Substitutions in a nanobody against a PROP1-like PPR domain-containing protein

The starting design is a 119-residue nanobody that sits against a helical, largely hydrophobic surface of a PROP1-like PPR domain-containing protein from fabids. All structures and binding outcomes here are computed, and none is measured.

Target, possibly a single domain: MAMASSANKKKPKNNQTPESQFSCNLNFYSKSKDLHSAISLYDTALSQSTRLNQHHFNTLLYLCSISLNDPSTKDLSLRYGFRVFDHMVSNGIKTQ

Starting design: QVQLVESGGGLVQAGGTLKLSCAASGSGFSILAMAWYRQAPGKQRELVASIFFDGNTRYADSVKGRFTISKDNAENTLYLRMNSLKPEDTAVYYCKAYIFEGGTLRSYWGQGTQVTVSS

A model of the two together, with the target as the first chain:
Amino acid sequence: MAMASSANKKKPKNNQTPESQFSCNLNFYSKSKDLHSAISLYDTALSQSTRLNQHHFNTLLYLCSISLNDPSTKDLSLRYGFRVFDHMVSNGIKTQ
Amino acid sequence: QVQLVESGGGLVQAGGTLKLSCAASGSGFSILAMAWYRQAPGKQRELVASIFFDGNTRYADSVKGRFTISKDNAENTLYLRMNSLKPEDTAVYYCKAYIFEGGTLRSYWGQGTQVTVSS
């Protein structure tokens, strides 16, 4: 008998690789404009030495940039915007 | 679209000073960050200094204390003041800009300016 999903929430699913899990979770948090969760995800990826690609950096930097308009997230956006940017250029990852 | 034009390179004696400029022109963009890179003959292009839009800077260890990156936001011009130049600073210096265009992060390179330091 086929198992039917009873959940309709658009929450990231567990994938086989840390990079795949990061991508899924980041996309979810970016669409919901959830800067705090995206930053927590980024910090966890750093602690686990998860490799990030150009799409991941673009998404993080974009989310930081749109979060500057909210005073409650402005300082966090500036601080992590610089950290993510510095990480991207230190890895030598080319932008589009 | 963004265009980057470097200037200020040339031949200089060791111990000398140069100031590089990079003028950014165009419309419809927001500059996230700008940077100077350099490439010596037979070597890979390397980051020299970067400046984030909020003024935060980073320098390569080899140039700390000698080079200063700055930006004039009114003129959209990036600068690199290079003091105490050494022969090993000889390279083509490139301006790079990281720019949001319609929500997409893109980067642009200048054509480069030659810096030659003679002993």

Numbering is sequential along each chain, with no antibody scheme applied. In the binder's CDR1, Leu32 meets target Leu61 and Ala33 meets target Phe85. In CDR2, Phe52 lies on target Gly81, Phe82 and Phe85, Phe53 on target Leu68 and Leu78, and Asn56 on target Phe82, while Arg58 forms a salt bridge with target Asp86. CDR3 contributes Tyr98, Phe100 and Leu105. Each mutant is built from and compared with the incumbent, the best design so far.

1. Predicted affinity after Ser50→Thr and Tyr98→Arg is greatly reduced. In the incumbent, Ser50 grazes target Phe85, and Tyr98 covers target Phe85, Met88 and Val89. The mutant has no reliable pose. A charge on this nonpolar patch is a plausible cause, although the substitutions are not separated.

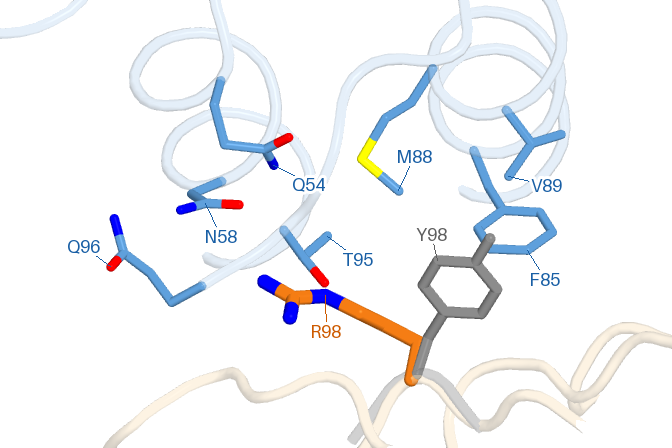
Tyr98→Arg overlaid on the earlier pose, with the old side chain gray, the new one orange, and target Gln54, Asn58, Phe85, Met88, Val89, Thr95 and Gln96 blue. Dashes in these pictures mark polar contacts in a single prediction; the text counts only contacts that most of the models share.

2. Should the binder carry Leu105→His, its affinity is expected to fall sharply. Leu105 rests against target Asn58 and Met88, whereas the histidine mutant cannot be placed with confidence. A flat, polar ring probably replaces the aliphatic packing poorly.

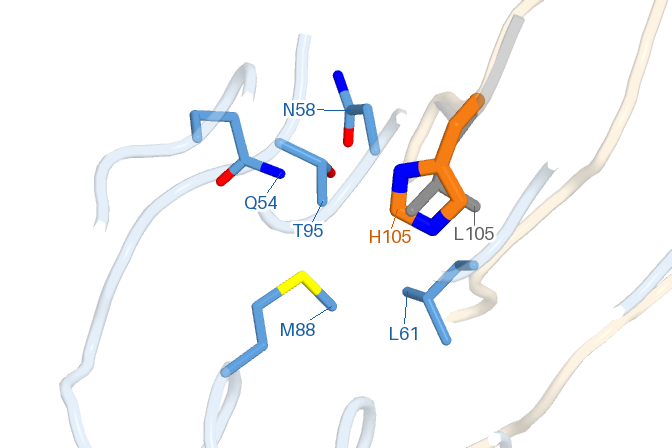
Leu105→His overlaid on the earlier pose, near target Asn58, Leu61 and Met88.

3. With Gly103→Val and Leu105→Phe in place, the target is predicted to be engaged far less well than by the incumbent. Gly103 only brushes target Tyr62, and Leu105 contacts target Asn58 and Met88. Both replacements add bulk that the loop may not accommodate, but no dependable pose emerges to confirm this.

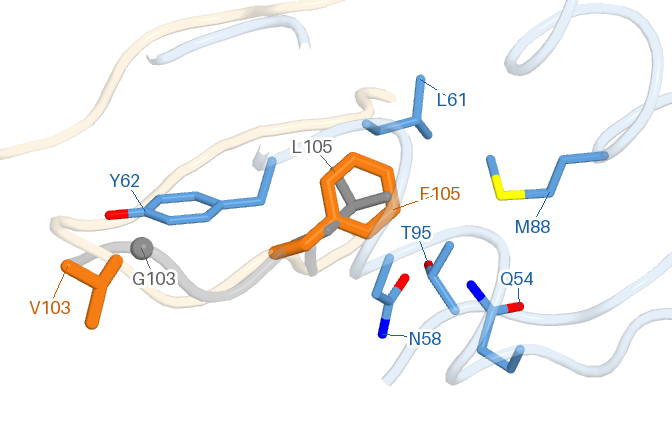
Gly103→Val and Leu105→Phe overlaid on the earlier pose, near target Asn58, Leu61, Tyr62 and Met88.

4. When the binder takes on Gly103→Pro, the result is an improvement in modelled binding. Proline packs against target Tyr62, which glycine scarcely reaches. Its ring suits an aromatic face and may also stiffen the loop. This mutant becomes the incumbent.

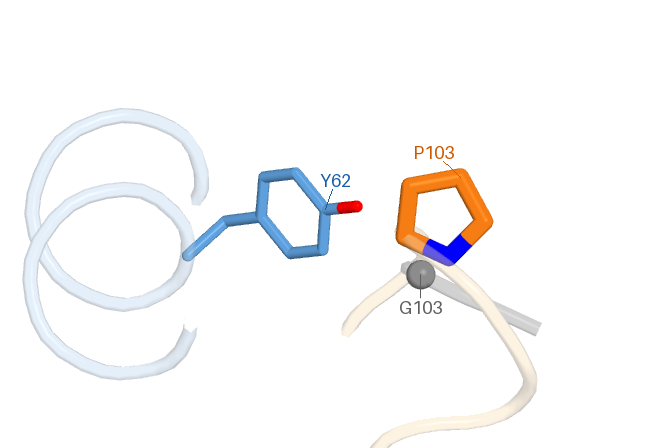
Gly103→Pro beside target Tyr62.

5. Computed affinity after Leu32→Ile and Ser50→Asp is reduced. Ile32 largely loses leucine's contact with target Leu61. Asp50 only skims target Phe85 and Val89, whereas the incumbent's serine packs against Phe85. Binder Arg58 gains contact with target Val89 and a hydrogen bond to target Ser90, but Tyr98 loses its contact with Val89. Looser packing and a carboxylate near nonpolar residues may outweigh the gains.

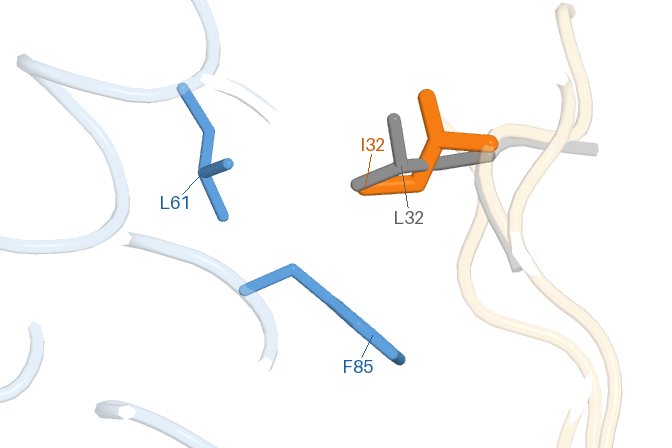
Leu32→Ile beside target Leu61 and Phe85.

6. Should the binder carry Asn56→Ser and Tyr98→Met, its predicted affinity falls steeply. Asn56 lies on target Phe82, and Tyr98 spans target Phe85, Met88 and Val89. The mutant's placement is uncertain, but a shorter side chain and the loss of an aromatic ring could each remove packing surface.

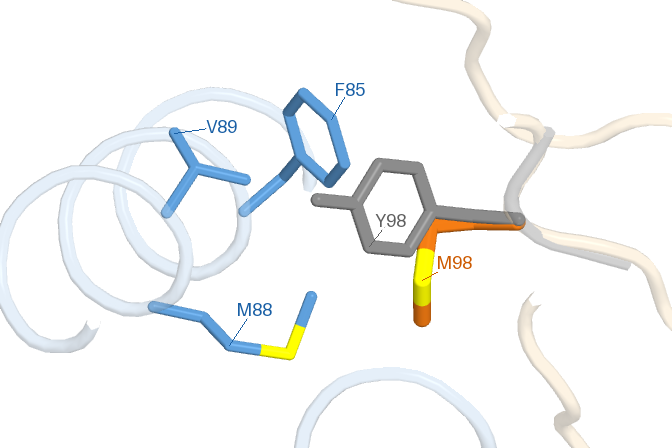
Tyr98→Met overlaid on the earlier pose, near target Phe85, Met88 and Val89.

7. With Arg58→Tyr and Leu105→Pro in place, modelled engagement is much poorer than the incumbent's, and no trustworthy pose results. Binder Arg58 contacts target Phe82 and pairs with target Asp86, a salt bridge that tyrosine cannot form. Proline may distort the backbone where Leu105 meets target Met88. Either change could be responsible.

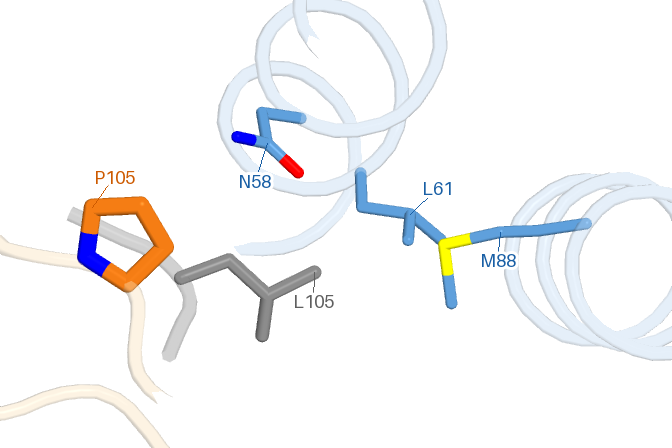
Leu105→Pro overlaid on the earlier pose, near target Asn58, Leu61 and Met88.

8. Taking on Ala33→Val and Leu105→Gln results in a large loss of predicted binding. Ala33 sits against target Phe85, where valine may be too bulky, and Leu105 against target Met88, where an amide may be too polar. Without a confident model of this complex, both explanations remain tentative.

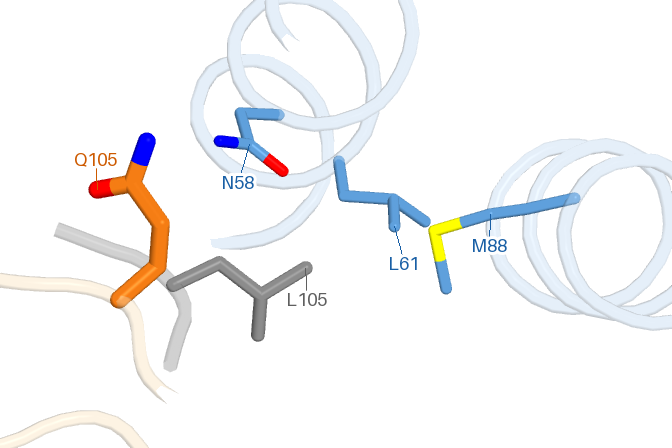
Leu105→Gln overlaid on the earlier pose, near target Asn58, Leu61 and Met88.

9. Predicted affinity after Asn56→Arg and Tyr98→Trp is improved. Arg56 keeps the contact with target Phe82 and reaches the backbone of target Leu78 with a hydrogen bond. Trp98 covers the same target Phe85, Met88 and Val89 with a larger ring system, while binder Leu105 shifts from target Met88 to Leu61. Either substitution may supply the gain, and both are carried forward.

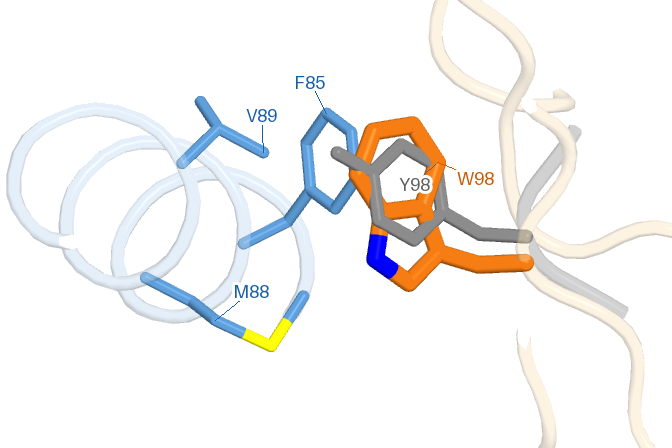
Tyr98→Trp beside target Phe85, Met88 and Val89.

10. Should the binder carry Pro103→Leu and Leu105→Phe, its affinity is expected to drop greatly. Residue 103 still contacts target Tyr62, and residue 105 still contacts target Asn58 and Leu61. The contacts therefore do not explain the loss, which may reflect loop flexibility or poorer shape matching.

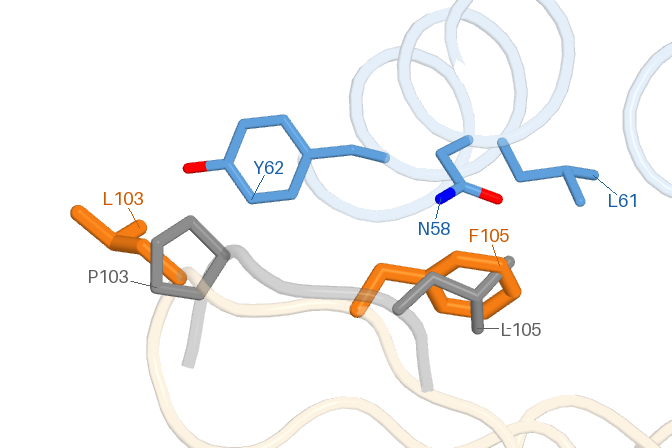
Pro103→Leu and Leu105→Phe beside target Asn58, Leu61 and Tyr62.

11. With Phe100→Leu in place, the target is engaged far more weakly in the prediction. Phe100 spans target Leu61, Tyr62 and Ser65, whereas leucine retains only a glancing contact with Ser65. Hydrophobicity alone appears insufficient without the reach and flat face of the ring.

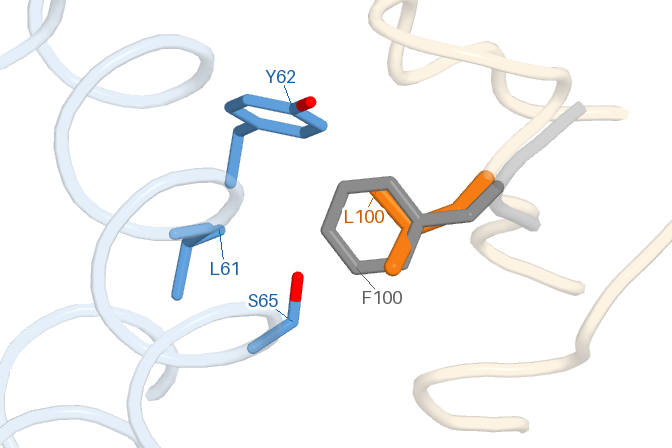
Phe100→Leu beside target Leu61, Tyr62 and Ser65.

12. When the binder takes on Leu105→Ile, the result is a large loss of computed binding. Leucine packs against target Asn58 and Leu61. Isoleucine keeps the Leu61 contact but meets Asn58 through a backbone hydrogen bond instead. Since the residues are isomers, the position of the branch probably matters, though the modest contact change hardly accounts for so large an effect.

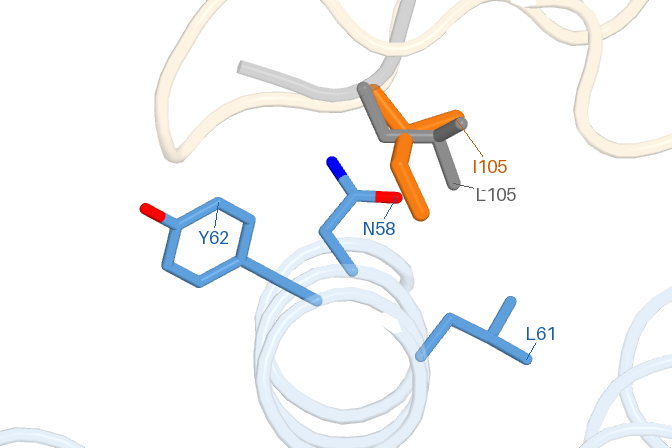
Leu105→Ile beside target Asn58, Leu61 and Tyr62.

13. Modelled affinity after Phe53→Trp and Pro103→Ala is reduced. Phe53 rests on target Leu68 and Leu78, but tryptophan only grazes Leu68, suggesting that the larger ring fits poorly. Ala103 keeps the contact with target Tyr62 without proline's backbone restraint. Binder Leu47 gains contact with target Ile93, while Leu105 loses target Leu61.

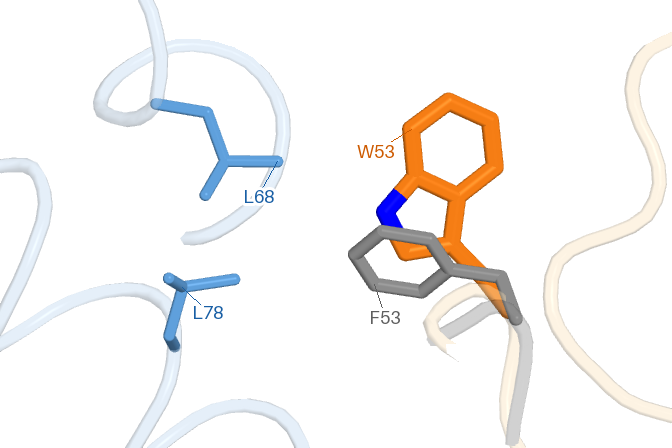
Phe53→Trp beside target Leu68 and Leu78.

14. Should the binder carry Ala33→Gly and Ile99→Val, its predicted affinity rises. Residue 33 and binder Ser50 both loosen their contact with target Phe85, but Leu32 now packs against that ring, and framework Tyr37 hydrogen-bonds to the backbone of target Val89. Removing a methyl group may let the surfaces settle differently. Residue 99 makes no consistent target contact in either form, though it could act indirectly. Both substitutions enter the incumbent.

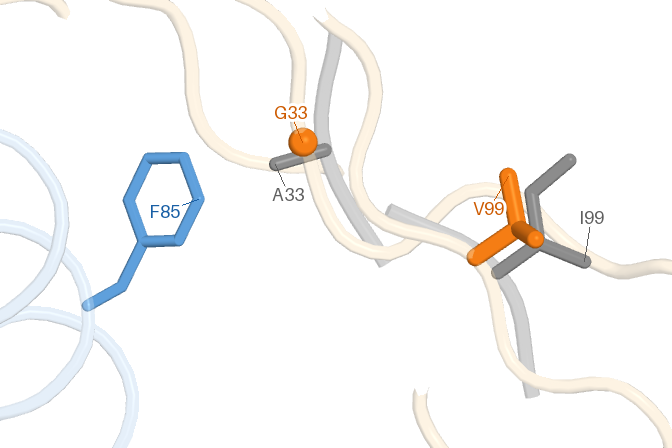
Ala33→Gly and Ile99→Val shown with target Phe85.

15. With Ser50→Phe and Leu105→Ile in place, computed engagement is far worse than the incumbent's. Where serine skims target Phe85 and Val89, Phe50 presses on target Phe82, Phe85 and Asp86. Ile105 retains target Asn58 and Leu61, and binder Arg106 and Ser107 newly reach target Gln96 and Thr95, respectively. However, Tyr37 loses its hydrogen bond and Phe53 leaves target Leu78. Ile105 alone is strongly unfavorable in mutant 12, so the effect of Phe50 is unresolved.

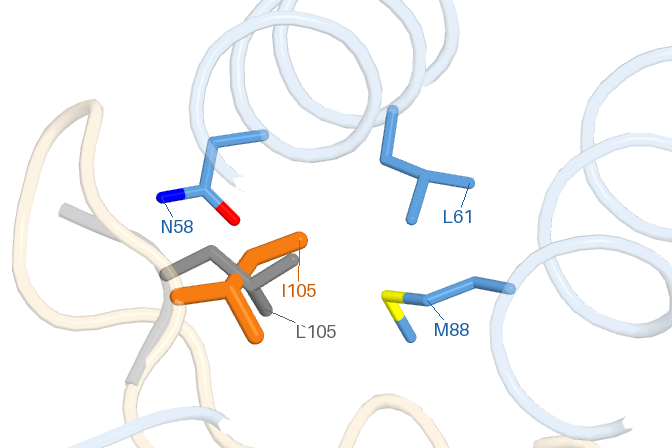
Leu105→Ile beside target Asn58, Leu61 and Met88.

16. Taking on Phe52→Tyr and Asp54→Ile results in a loss of predicted binding. Tyr52 keeps the packing against target Gly81, Phe82 and Phe85 and adds a hydrogen bond to the Gly81 backbone. Residue 54 remains marginal to target Leu78, but both Phe53's packing and Arg56's hydrogen bond with that leucine disappear. The new bond apparently does not compensate.

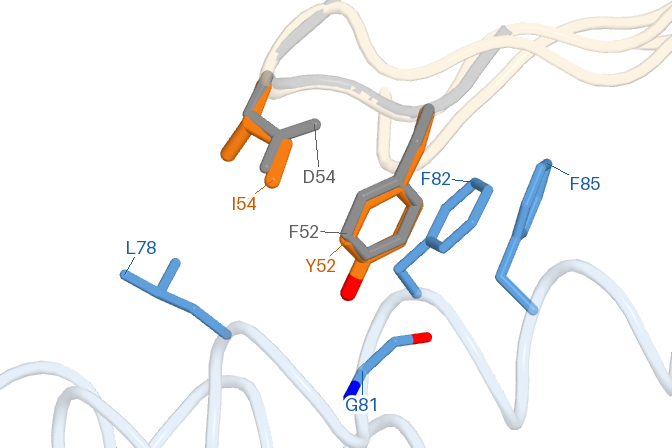
Phe52→Tyr and Asp54→Ile beside target Leu78, Gly81, Phe82 and Phe85.

17. Expected affinity after Phe52→Gln and Arg58→Asp is greatly reduced. Glutamine removes the ring lying on target Gly81, Phe82 and Phe85, and aspartate replaces the salt-bridge partner of target Asp86 with a like charge. No convincing pose is found, and lost packing and repulsion may both contribute.

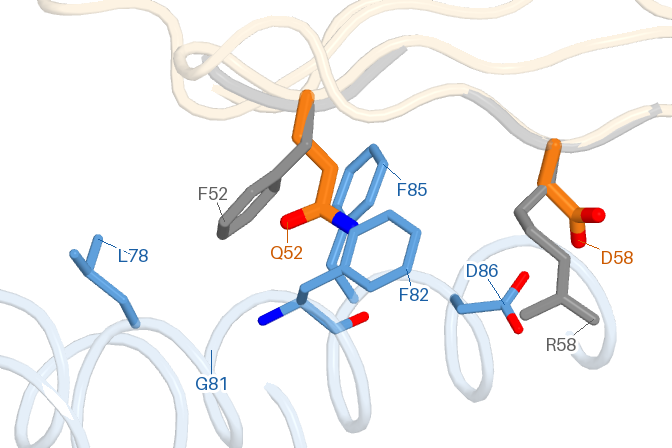
Phe52→Gln and Arg58→Asp overlaid on the earlier pose, near target Gly81, Phe82, Phe85 and Asp86.

18. Should the binder carry Gly33→Ala and Trp98→Tyr, its modelled affinity falls. Both restore starting residues. Ala33 again packs against target Phe85, and Tyr98, like tryptophan, covers target Phe85, Met88 and Val89. Binder Phe53 regains target Leu68, and Leu105 trades target Leu61 for Met88. The Tyr37 hydrogen bond and Leu32's contact with target Phe85 vanish, consistent with glycine making room for them, although the two reversions are not separated.

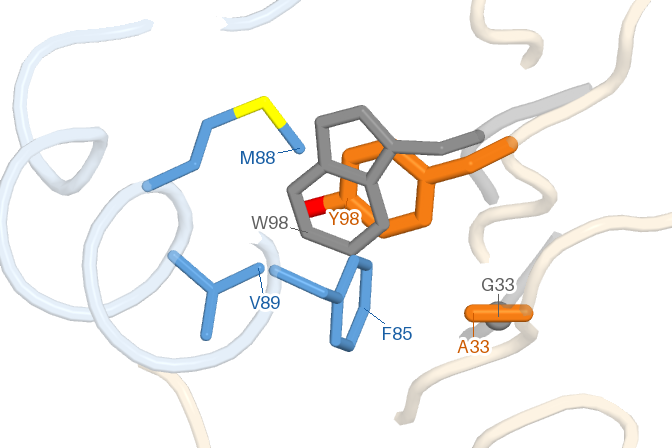
Gly33→Ala and Trp98→Tyr beside target Phe85, Met88 and Val89.

The best design overall is mutant 14, which carries Ala33→Gly, Asn56→Arg, Tyr98→Trp, Ile99→Val and Gly103→Pro. It is predicted to bind far better than the starting design, and its interface is modelled with confidence.

Final design: QVQLVESGGGLVQAGGTLKLSCAASGSGFSILGMAWYRQAPGKQRELVASIFFDGRTRYADSVKGRFTISKDNAENTLYLRMNSLKPEDTAVYYCKAWVFEGPTLRSYWGQGTQVTVSS

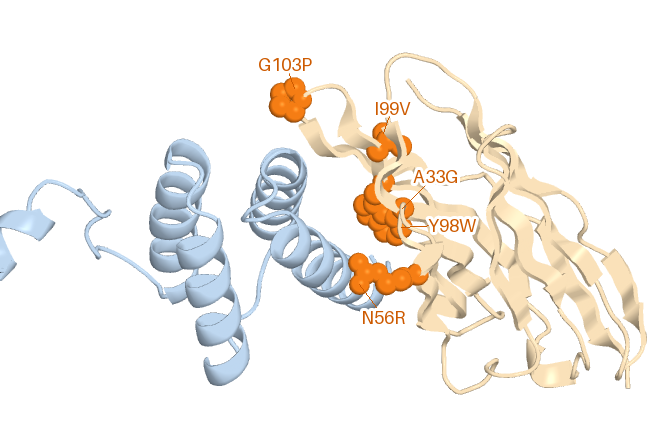
The whole final complex, with the target pale blue, the binder pale orange, and side chains that differ from the start as orange spheres.

The predictions favor a binder that covers this target's nonpolar helical surface with closely fitted rings. Trp98 lies on target Phe85, Met88 and Val89, Phe52 on target Gly81, Phe82 and Phe85, and Phe53 on target Leu78. Single substitutions give the clearest support for Phe100 across target Leu61, Tyr62 and Ser65, Pro103 against target Tyr62, and Leu105 against target Asn58 and Leu61. Paired substitutions suggest glycine at binder position 33, with Leu32 spanning target Leu61 and Phe85. Polar contacts accompany this core, linking binder Arg58 to target Asp86, and Arg56 and Tyr37 to the target backbone at Leu78 and Val89.

The predictions disfavor replacing Leu105, even with its isomer, and removing the ring at position 100. Less directly, they argue against nonaromatic residues at binder positions 52 and 98, a larger ring at 53, added bulk at 33, acidic residues at 50 or 58, and new contacts gained at the expense of those with target Leu78.